# Fitting a minibinder to a response regulator domain

A protein surface that mixes greasy side chains with charged and polar groups poses a double problem. A binder must cover the hydrocarbon closely, yet compensate the polar groups for any water it displaces. The site studied here was such a surface, on a response regulatory domain-containing protein from the Cyanobacteriota/Melainabacteria group.

Target sequence: MASILIIDDSAVQRVILRKILEKEGHDIIGDSSSGQDAIKLYKETKPDIVILDIVLYDANGIAILDELMNYDKQANVIMCSCTALRNVIAESIQLGAKGFMVKPVKSHLLLKTINKIMETNKSINESKNIS

Starting minibinder, 88 residues: GIPMTPEERAEFENHADAFAEYWEIGPEIGLLFLKSLGPRAEYLMEVAKEREDLRELIELFEEKLEEDPENFERAFLEAYAEVRRRRQ

This is the structural model for those sequences.
């Protein structure tokens, strides 16, 4: 179970992602077509995971990733892109993305990535509860 | 068959991998994905007919479309229902 924020300007993509994730018991705590709203929505919803499109009508998703990671070093961002260009993937990883998905998203790969992130989040949260 | 470049075939084989998951999750997701491809959906259907996991669905879908060419959504949903009945 993860709370998920979706930032993608394709309504079709947002519906597909929602159906995949809700079927597996995840909670879509927010979605938006606007990259400019991403930081505000992240602060308001405090999601476990952000699924972030690289190309948005109003923003560059890589720049938004950088902004999110500067705001919260613990942010878990999965990038989503129509292409798997090596330089884009490398930049995403260097900026702190926890995953990279190529459209059309394969549900088993997305769910596996989410599960790995949630296992890590559980460990971090247990450590923080002690301190 | 529909002629495709190697690049187009690779693209639509990748689309077929996603479609195979989507229609099993729910027919509405499979249908939504097909509609999102617009005219290029025919490339997906051509590649999908070559796959054992999708052939029955696509062949039934094409059969239903020939019977009622103006009702894409109904043809797909009826093909889906028939595949599910056969698998029970």
């Amino acid at each position: 179970m993860a709370s998920i924020l979706i930032i993608d300007d394709s309504a079709v993509q947002r519906v597909i992602l929602r159906k995949i994730l809700e079927k597996e018991g995840h909670d879509i705590i927010g979605d938006s077509s606007s990259g400019q709203d991403a930081i505000k929505l992240y602060k308001e919803t405090k999601p476990d995971i952000v699924i972030l499109d690289i190309v948005l009508y109003d923003a560059n998703g890589i720049a938004i990733l950088d902004e999110l990671m500067n705001y919260d070093k613990q942010a878990n961002v999965i990038m989503c892109s129509c292409t798997a260009l090596r330089n884009v993937i490398a930049e995403s990883i260097q900026l702190g993305a926890k995953g990279f998905m190529v459209k059309p998203v394969k549900s088993h790969l997305l769910l596996k990535t989410i599960n790995k992130i949630m296992e890590t989040n559980k460990s971090i949260n247990e450590s923080k509860n002690i301190s | 068959g529909i002629p495709m470049t190697p690049e187009e075939r690779a693209e639509f084989e990748n689309h077929a991998d996603a479609f195979a998951e989507y229609w099993e999750i729910g027919p509405e997701i499979g249908l939504l994905f097909l509609k999102s491809l617009g005219p290029r959906a025919e490339y997906l259907m051509e590649v999908a007919k070559e796959r054992e996991d999708l052939r029955e669905l696509i062949e039934l879908f094409e059969e239903k479309l020939e019977e009622d060419p103006e009702n894409f959504e109904r043809a797909f949903l009826e093909a889906y229902a028939e595949v599910r009945r056969r698998r029970q």

All structures and binding effects described here came from calculation, with none measured in the laboratory.

The target presented Val12, Val15, Ile16, Lys19, Ile20 and Lys23 in helical structure, followed by a loop bearing Pro104, Val105 and Lys106, then the helical Ser107 and His108. The binder met this surface with its first two helices. Each variant was compared with the parent sequence, meaning the best design up to that point.

## Tyr22 to Phe

Binder Tyr22, in the first helix, rested against target Ile16 and hydrogen-bonded to the backbone of Val105. What the swap to Phe did was reduce predicted binding. No reliable bound arrangement emerged. Phe keeps the ring but lacks the hydroxyl, which suggested that the backbone hydrogen bond mattered.

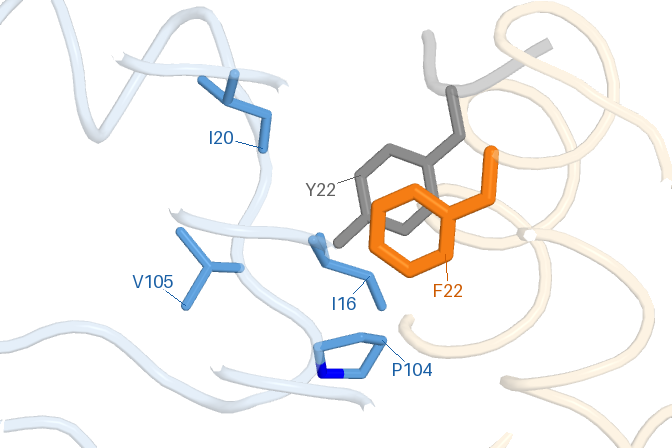
Tyr22 to Phe near Ile16 and Val105, with the old side chain gray, the new one orange and target residues blue. Here and below, any dashes link polar atoms that lie close in one sampled model; the text counts only contacts that most of the models share.

## Leu32 to Ser

Binder Leu32, in the second helix, lay against target Val12 and Val15. With Ser there, predicted binding came out weaker than for the parent sequence. The variant could not be placed with confidence. A small polar side chain probably covered the valines poorly.

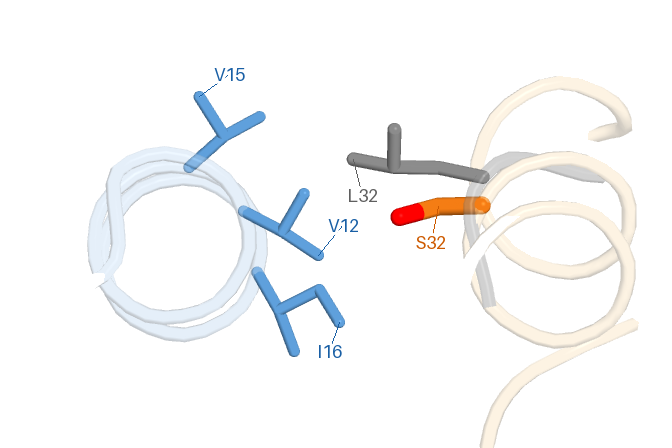
Leu32 to Ser, overlaid on the earlier pose, near target Val12 and Val15.

## Glu21 to Tyr

Binder Glu21, in the first helix, touched target Lys106, Ser107 and His108, hydrogen-bonding to Ser107, its backbone, and His108. Given Tyr, the variant was expected to fall short of the parent sequence. Its position on the target was uncertain. A bulky phenol presumably could not reproduce the carboxylate's hydrogen bonds.

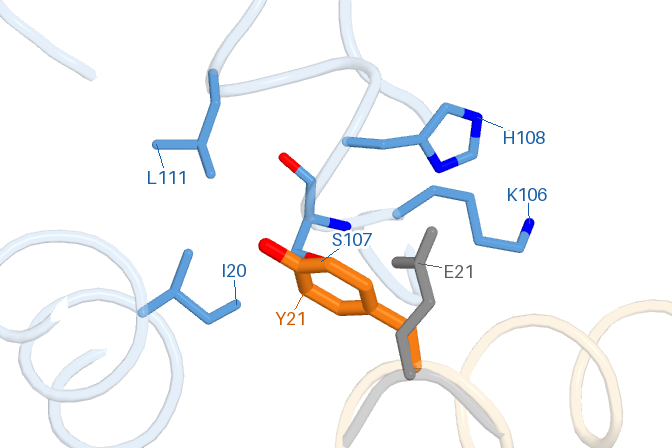
Glu21 to Tyr, overlaid on the earlier pose, near target Lys106, Ser107 and His108.

## Asn14 to Asp

Binder Asn14, in the first helix, hydrogen-bonded to target Lys106. Swapping it for Asp boosted predicted binding. The contact became a salt bridge, probably adding charge attraction with little change in shape. Asp14 was carried forward.

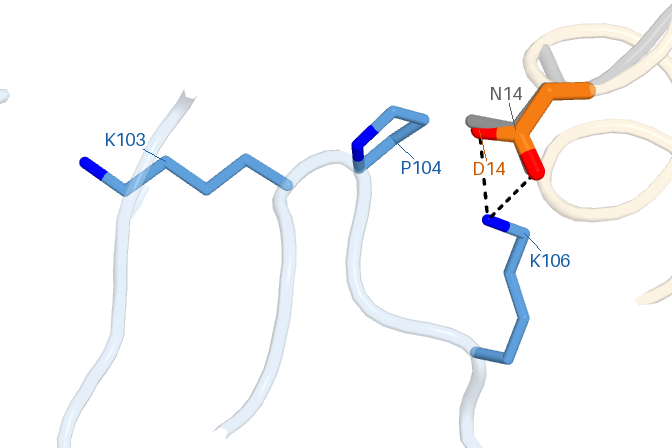
Asn14 to Asp beside target Lys106.

## Glu21 to Tyr, with Asp14 present

Binder Glu21 still hydrogen-bonded to target Ser107 and His108. With Tyr in its place, computed binding came out much weaker than for the new parent sequence. Again no dependable pose was found, so Asp14 apparently could not compensate.

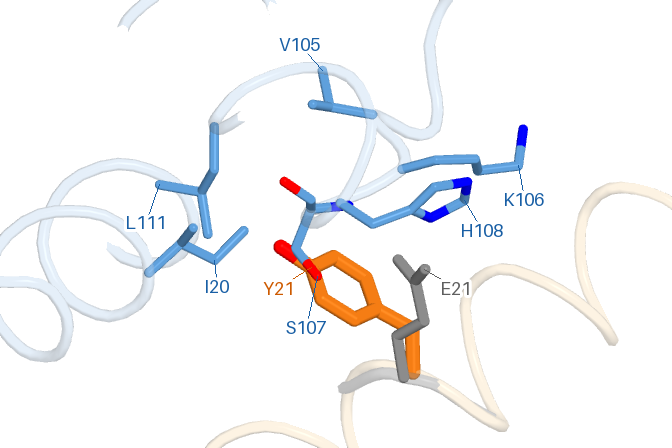
Glu21 to Tyr, overlaid on the earlier pose, facing target Ser107 and His108.

## Gly26 to Asp

Binder Gly26, in the loop between the first two helices, had no lasting target contact. Given Asp, the variant was expected to surpass the parent sequence. Asp26 formed a salt bridge with target Lys19, and binder Glu21 gained a hydrogen bond to the His108 backbone. Pairing with the lysine was the likely benefit, and the swap was kept.

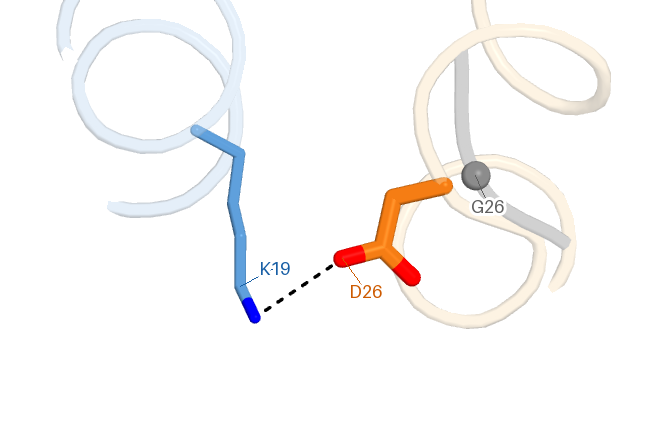
Gly26 to Asp beside target Lys19.

## Tyr22 to Trp

Binder Tyr22 bridged target Ile16 and the Val105 backbone. The swap to Trp sharply reduced predicted binding and left the pose unresolved. Trp can donate a hydrogen bond, but its larger ring probably could not put the donor where the hydroxyl had been.

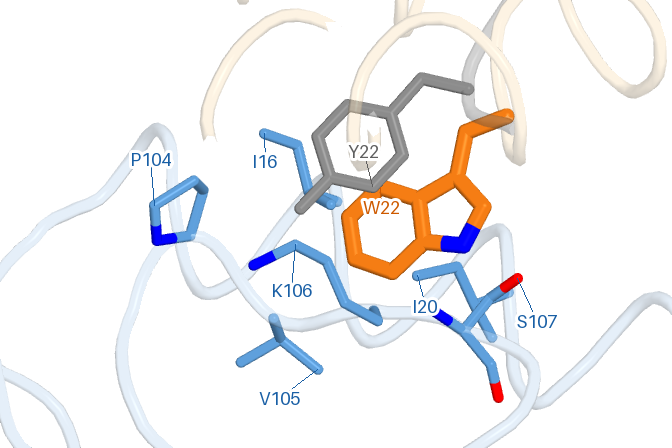
Tyr22 to Trp, overlaid on the earlier pose, near target Ile16, Ile20 and Val105.

## Glu21 to Leu

Binder Glu21 now hydrogen-bonded to both side chain and backbone at target Ser107 and His108. With Leu, modelled binding came out far weaker than for the parent sequence. No convincing complex emerged. Leu is roughly similar in size but has no polar tip, so filling the space seemed insufficient.

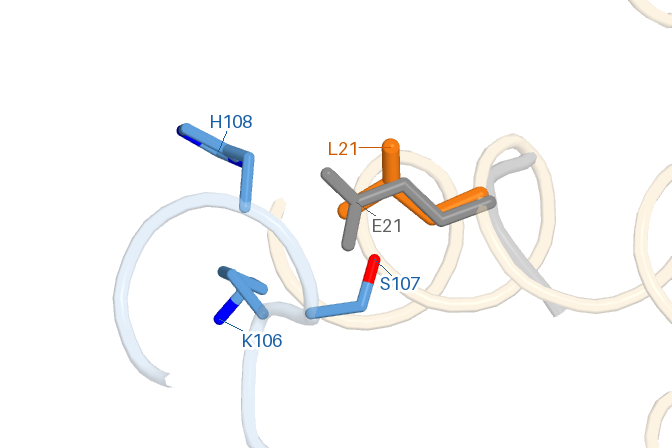
Glu21 to Leu, overlaid on the earlier pose, near target Lys106, Ser107 and His108.

## Ala18 to Tyr and Phe33 to Asp

Binder Ala18, in the first helix, touched target Pro104 and Lys106, while Phe33, in the second, also lay against Pro104. Given Tyr18 and Asp33, the variant was expected to fall far short of the parent sequence. It had no trustworthy pose. Crowding at position 18 or charge against a nonpolar surface at 33 could have been responsible, but the effects could not be separated.

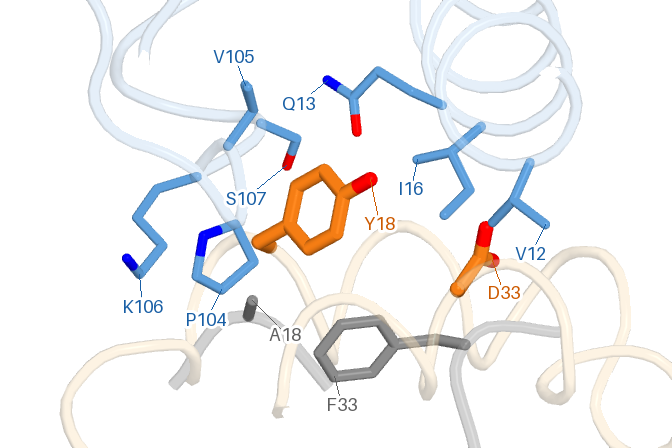
Ala18 to Tyr and Phe33 to Asp, overlaid on the earlier pose, around target Ile16, Pro104 and Lys106.

## Leu32 to Phe

Binder Leu32 covered target Val12 and Val15. Replacing it with Phe greatly reduced predicted binding. The ring still touched both valines, but binder Glu21 lost its hydrogen bond to the His108 backbone. The larger, flatter side chain may have shifted the binder's seating.

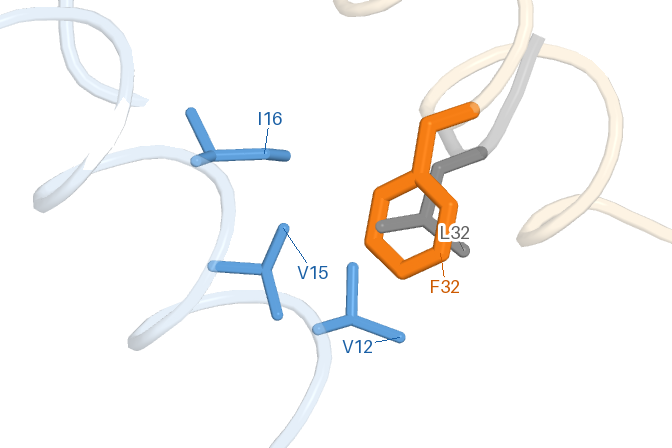
Leu32 to Phe against target Val12 and Val15.

## Ala41 to Gly and Arg84 to Lys

Binder Ala41, in the third helix, and Arg84, in the fifth, made no persistent target contact. With Gly41 and Lys84, predicted binding came out stronger than for the parent sequence. Neither new residue engaged the target, so contacts did not explain the gain, and neither swap could be credited alone. Both were retained.

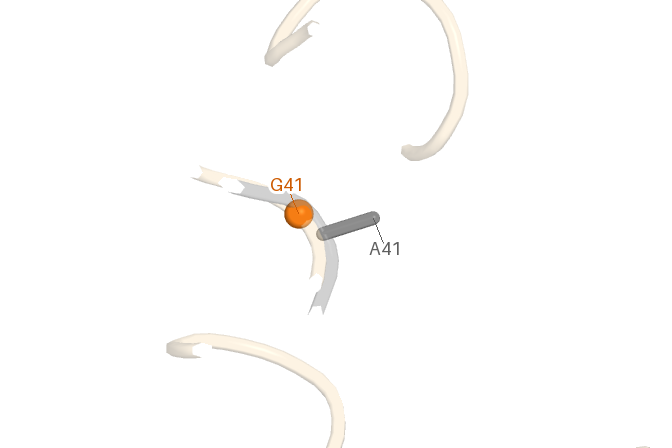
Ala41 to Gly, with no target residue close enough to show.

## Ile25 to Arg and Leu32 to Tyr

Binder Ile25, ending the first helix, grazed target Lys19, Ile20, Lys23 and Ser107, while Leu32 met Val12 and Val15. Given Arg25 and Tyr32, the variant was expected to bind far less well than the parent sequence.

Arg25 touched target Ile20, formed a salt bridge with Glu24 and hydrogen-bonded through its backbone to Lys23. Tyr32 still met the valines. However, binder Asp26 lost its salt bridge to Lys19, and Ile29 lost contact with Ile16. New contacts apparently came at the expense of existing ones, though neither swap could be singled out.

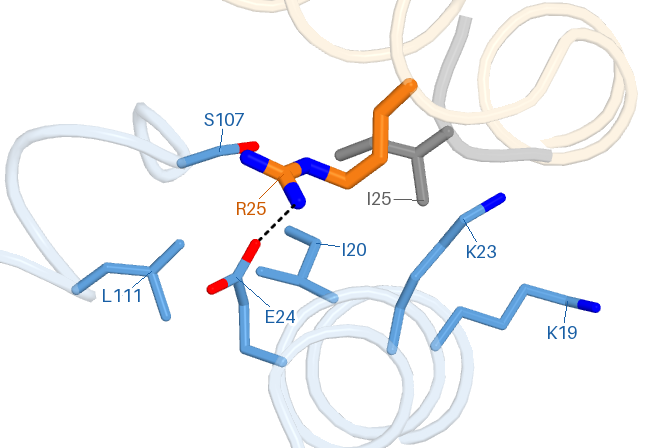
Ile25 to Arg among target Lys19, Ile20, Lys23 and Glu24.

## Tyr22 to Phe, with Gly41 and Lys84 present

Binder Tyr22 now touched target Ile20 as well as Ile16 and kept its hydrogen bond to the Val105 backbone. The swap to Phe cut predicted binding severely. The pose was again uncertain, suggesting that a ring alone was not enough.

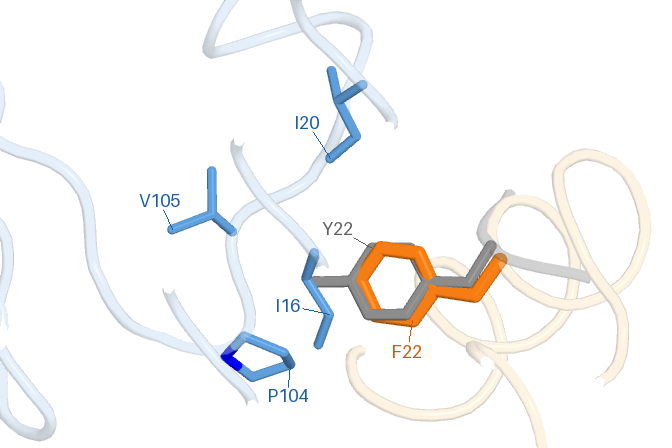
Tyr22 to Phe near target Ile16, Ile20 and Val105.

## Glu42 to Pro

Binder Glu42, in the third helix, had no regular contact with the target. With Pro, computed binding came out stronger than for the parent sequence. Pro42 made no steady contact either. Proline restricts the backbone and might have steadied the binder, but the interface offered no explanation. The swap was carried forward.

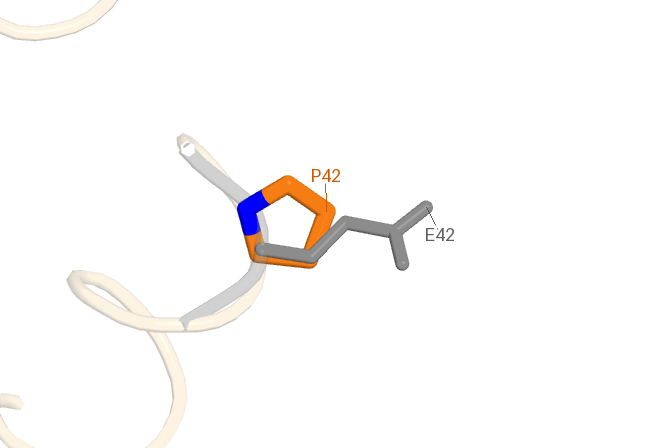
Glu42 to Pro, with no target residue near enough to appear.

## Tyr22 to Phe, with Pro42 present

Binder Tyr22 retained its contacts with target Ile16, Ile20 and the Val105 backbone. Given Phe, the variant was expected to trail the parent sequence by a wide margin. Once more it lacked a reliable pose, pointing to the hydroxyl's importance in every background tested.

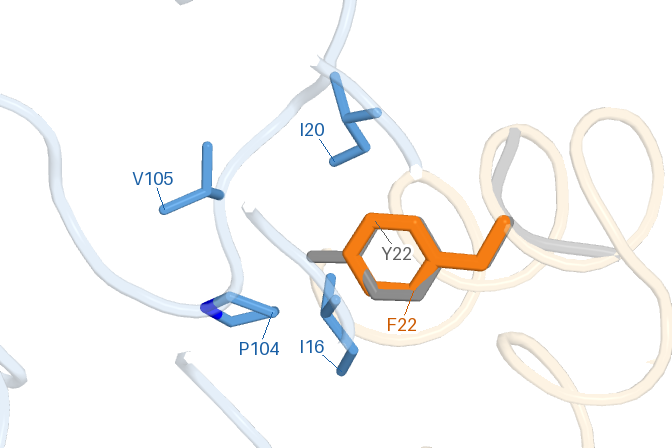
Tyr22 to Phe, overlaid on the earlier pose, beside target Ile16, Ile20 and Val105.

## Glu21 to Asp

Binder Glu21 touched target Lys106 and hydrogen-bonded to Ser107 and His108. Shortening it to Asp reduced predicted binding. Asp21 held on to Ser107 but no longer reached Lys106 or His108, and binder Tyr22 lost contact with Ile20. Since the charge was unchanged, reach seemed to matter too.

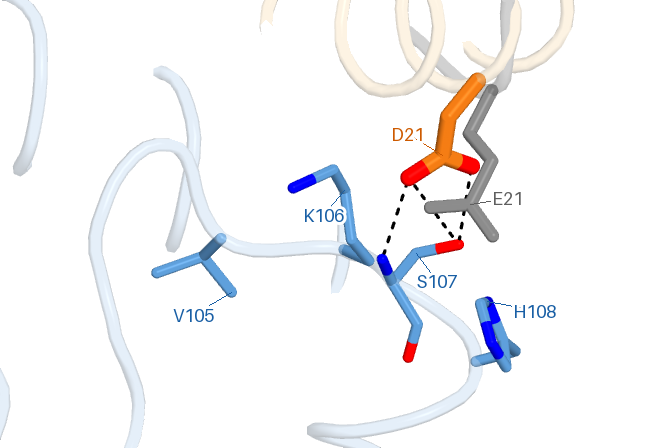
Glu21 to Asp near target Lys106, Ser107 and His108.

## Ile25 to Phe

Binder Ile25 leaned on target Lys23. With Phe, modelled binding came out much weaker than for the parent sequence. The ring touched both Ile20 and Lys23, but binder Glu21 no longer packed against Ser107. Added bulk may have disturbed the neighboring polar site.

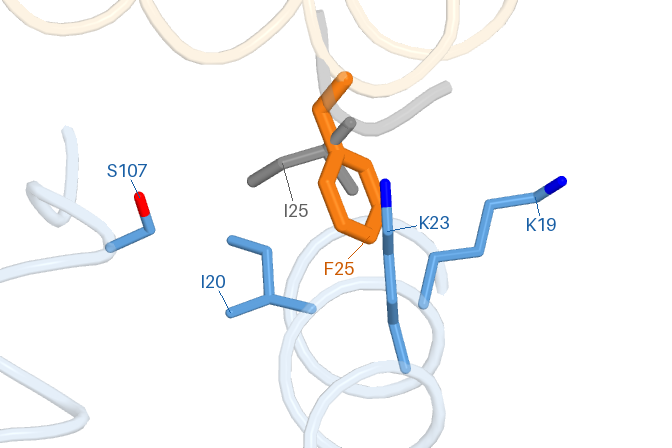
Ile25 to Phe near target Ile20, Lys23 and Ser107.

## Leu32 to Gly

Binder Leu32 still lay over target Val12 and Val15. Given Gly, the variant was expected to fall well below the parent sequence. Gly32 only brushed Val12. Binder Asp26 gained packing against Lys19, but Glu21 lost its packing on His108 and its hydrogen bond to that residue's backbone. Together with the Ser and Phe variants, this suggested that the valines suited a medium-sized aliphatic partner.

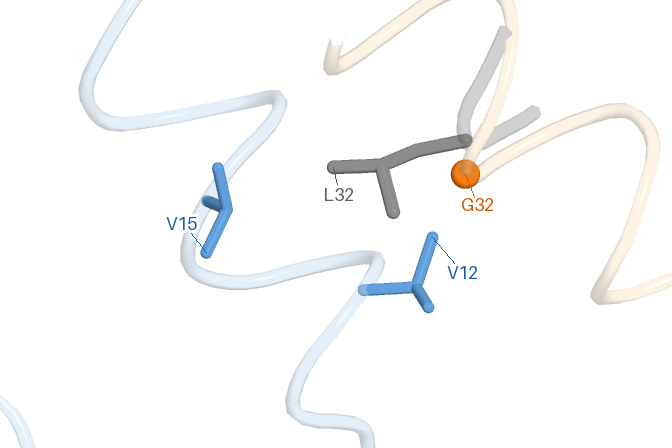
Leu32 to Gly opposite target Val12 and Val15.

## The final design

The best design combined Asp14, Asp26, Gly41, Pro42 and Lys84. It was predicted to bind far better than the starting minibinder, with a confidently modelled interface.

Final sequence: GIPMTPEERAEFEDHADAFAEYWEIDPEIGLLFLKSLGPRGPYLMEVAKEREDLRELIELFEEKLEEDPENFERAFLEAYAEVKRRRQ

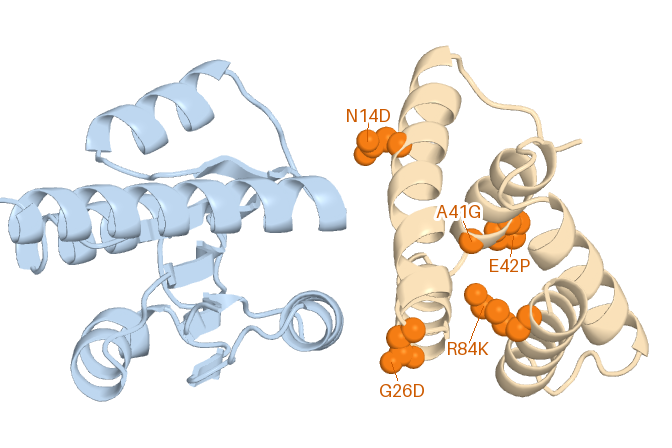
The final complex, with the target pale blue, the binder pale orange and side chains that differ from the start as orange spheres.

## What the target asked of a binder

The predictions favored two polar anchors. Binder Glu21 supplied a carboxylate long enough to engage target Ser107 and His108. Binder Tyr22 combined a ring against Ile16 and Ile20 with a hydroxyl for the Val105 backbone. Aspartates at binder positions 14 and 26 complemented target Lys106 and Lys19.

On the nonpolar surface, the predictions favored Leu32 over target Val12 and Val15, and Ile25 beside Lys23. Binder His15, Ala18 and Phe33 surrounded Pro104, Ile29 met Ile16 and Lys19, and Ser36 touched Val12, although none of these was tested alone. The distant swaps helped in the models without yielding an interface rule.

The predictions argued against removing the Tyr22 hydroxyl or enlarging its ring, shortening or neutralizing Glu21, shrinking Leu32, and putting aromatic bulk at position 25 or 32, even where the larger residue touched more of the target.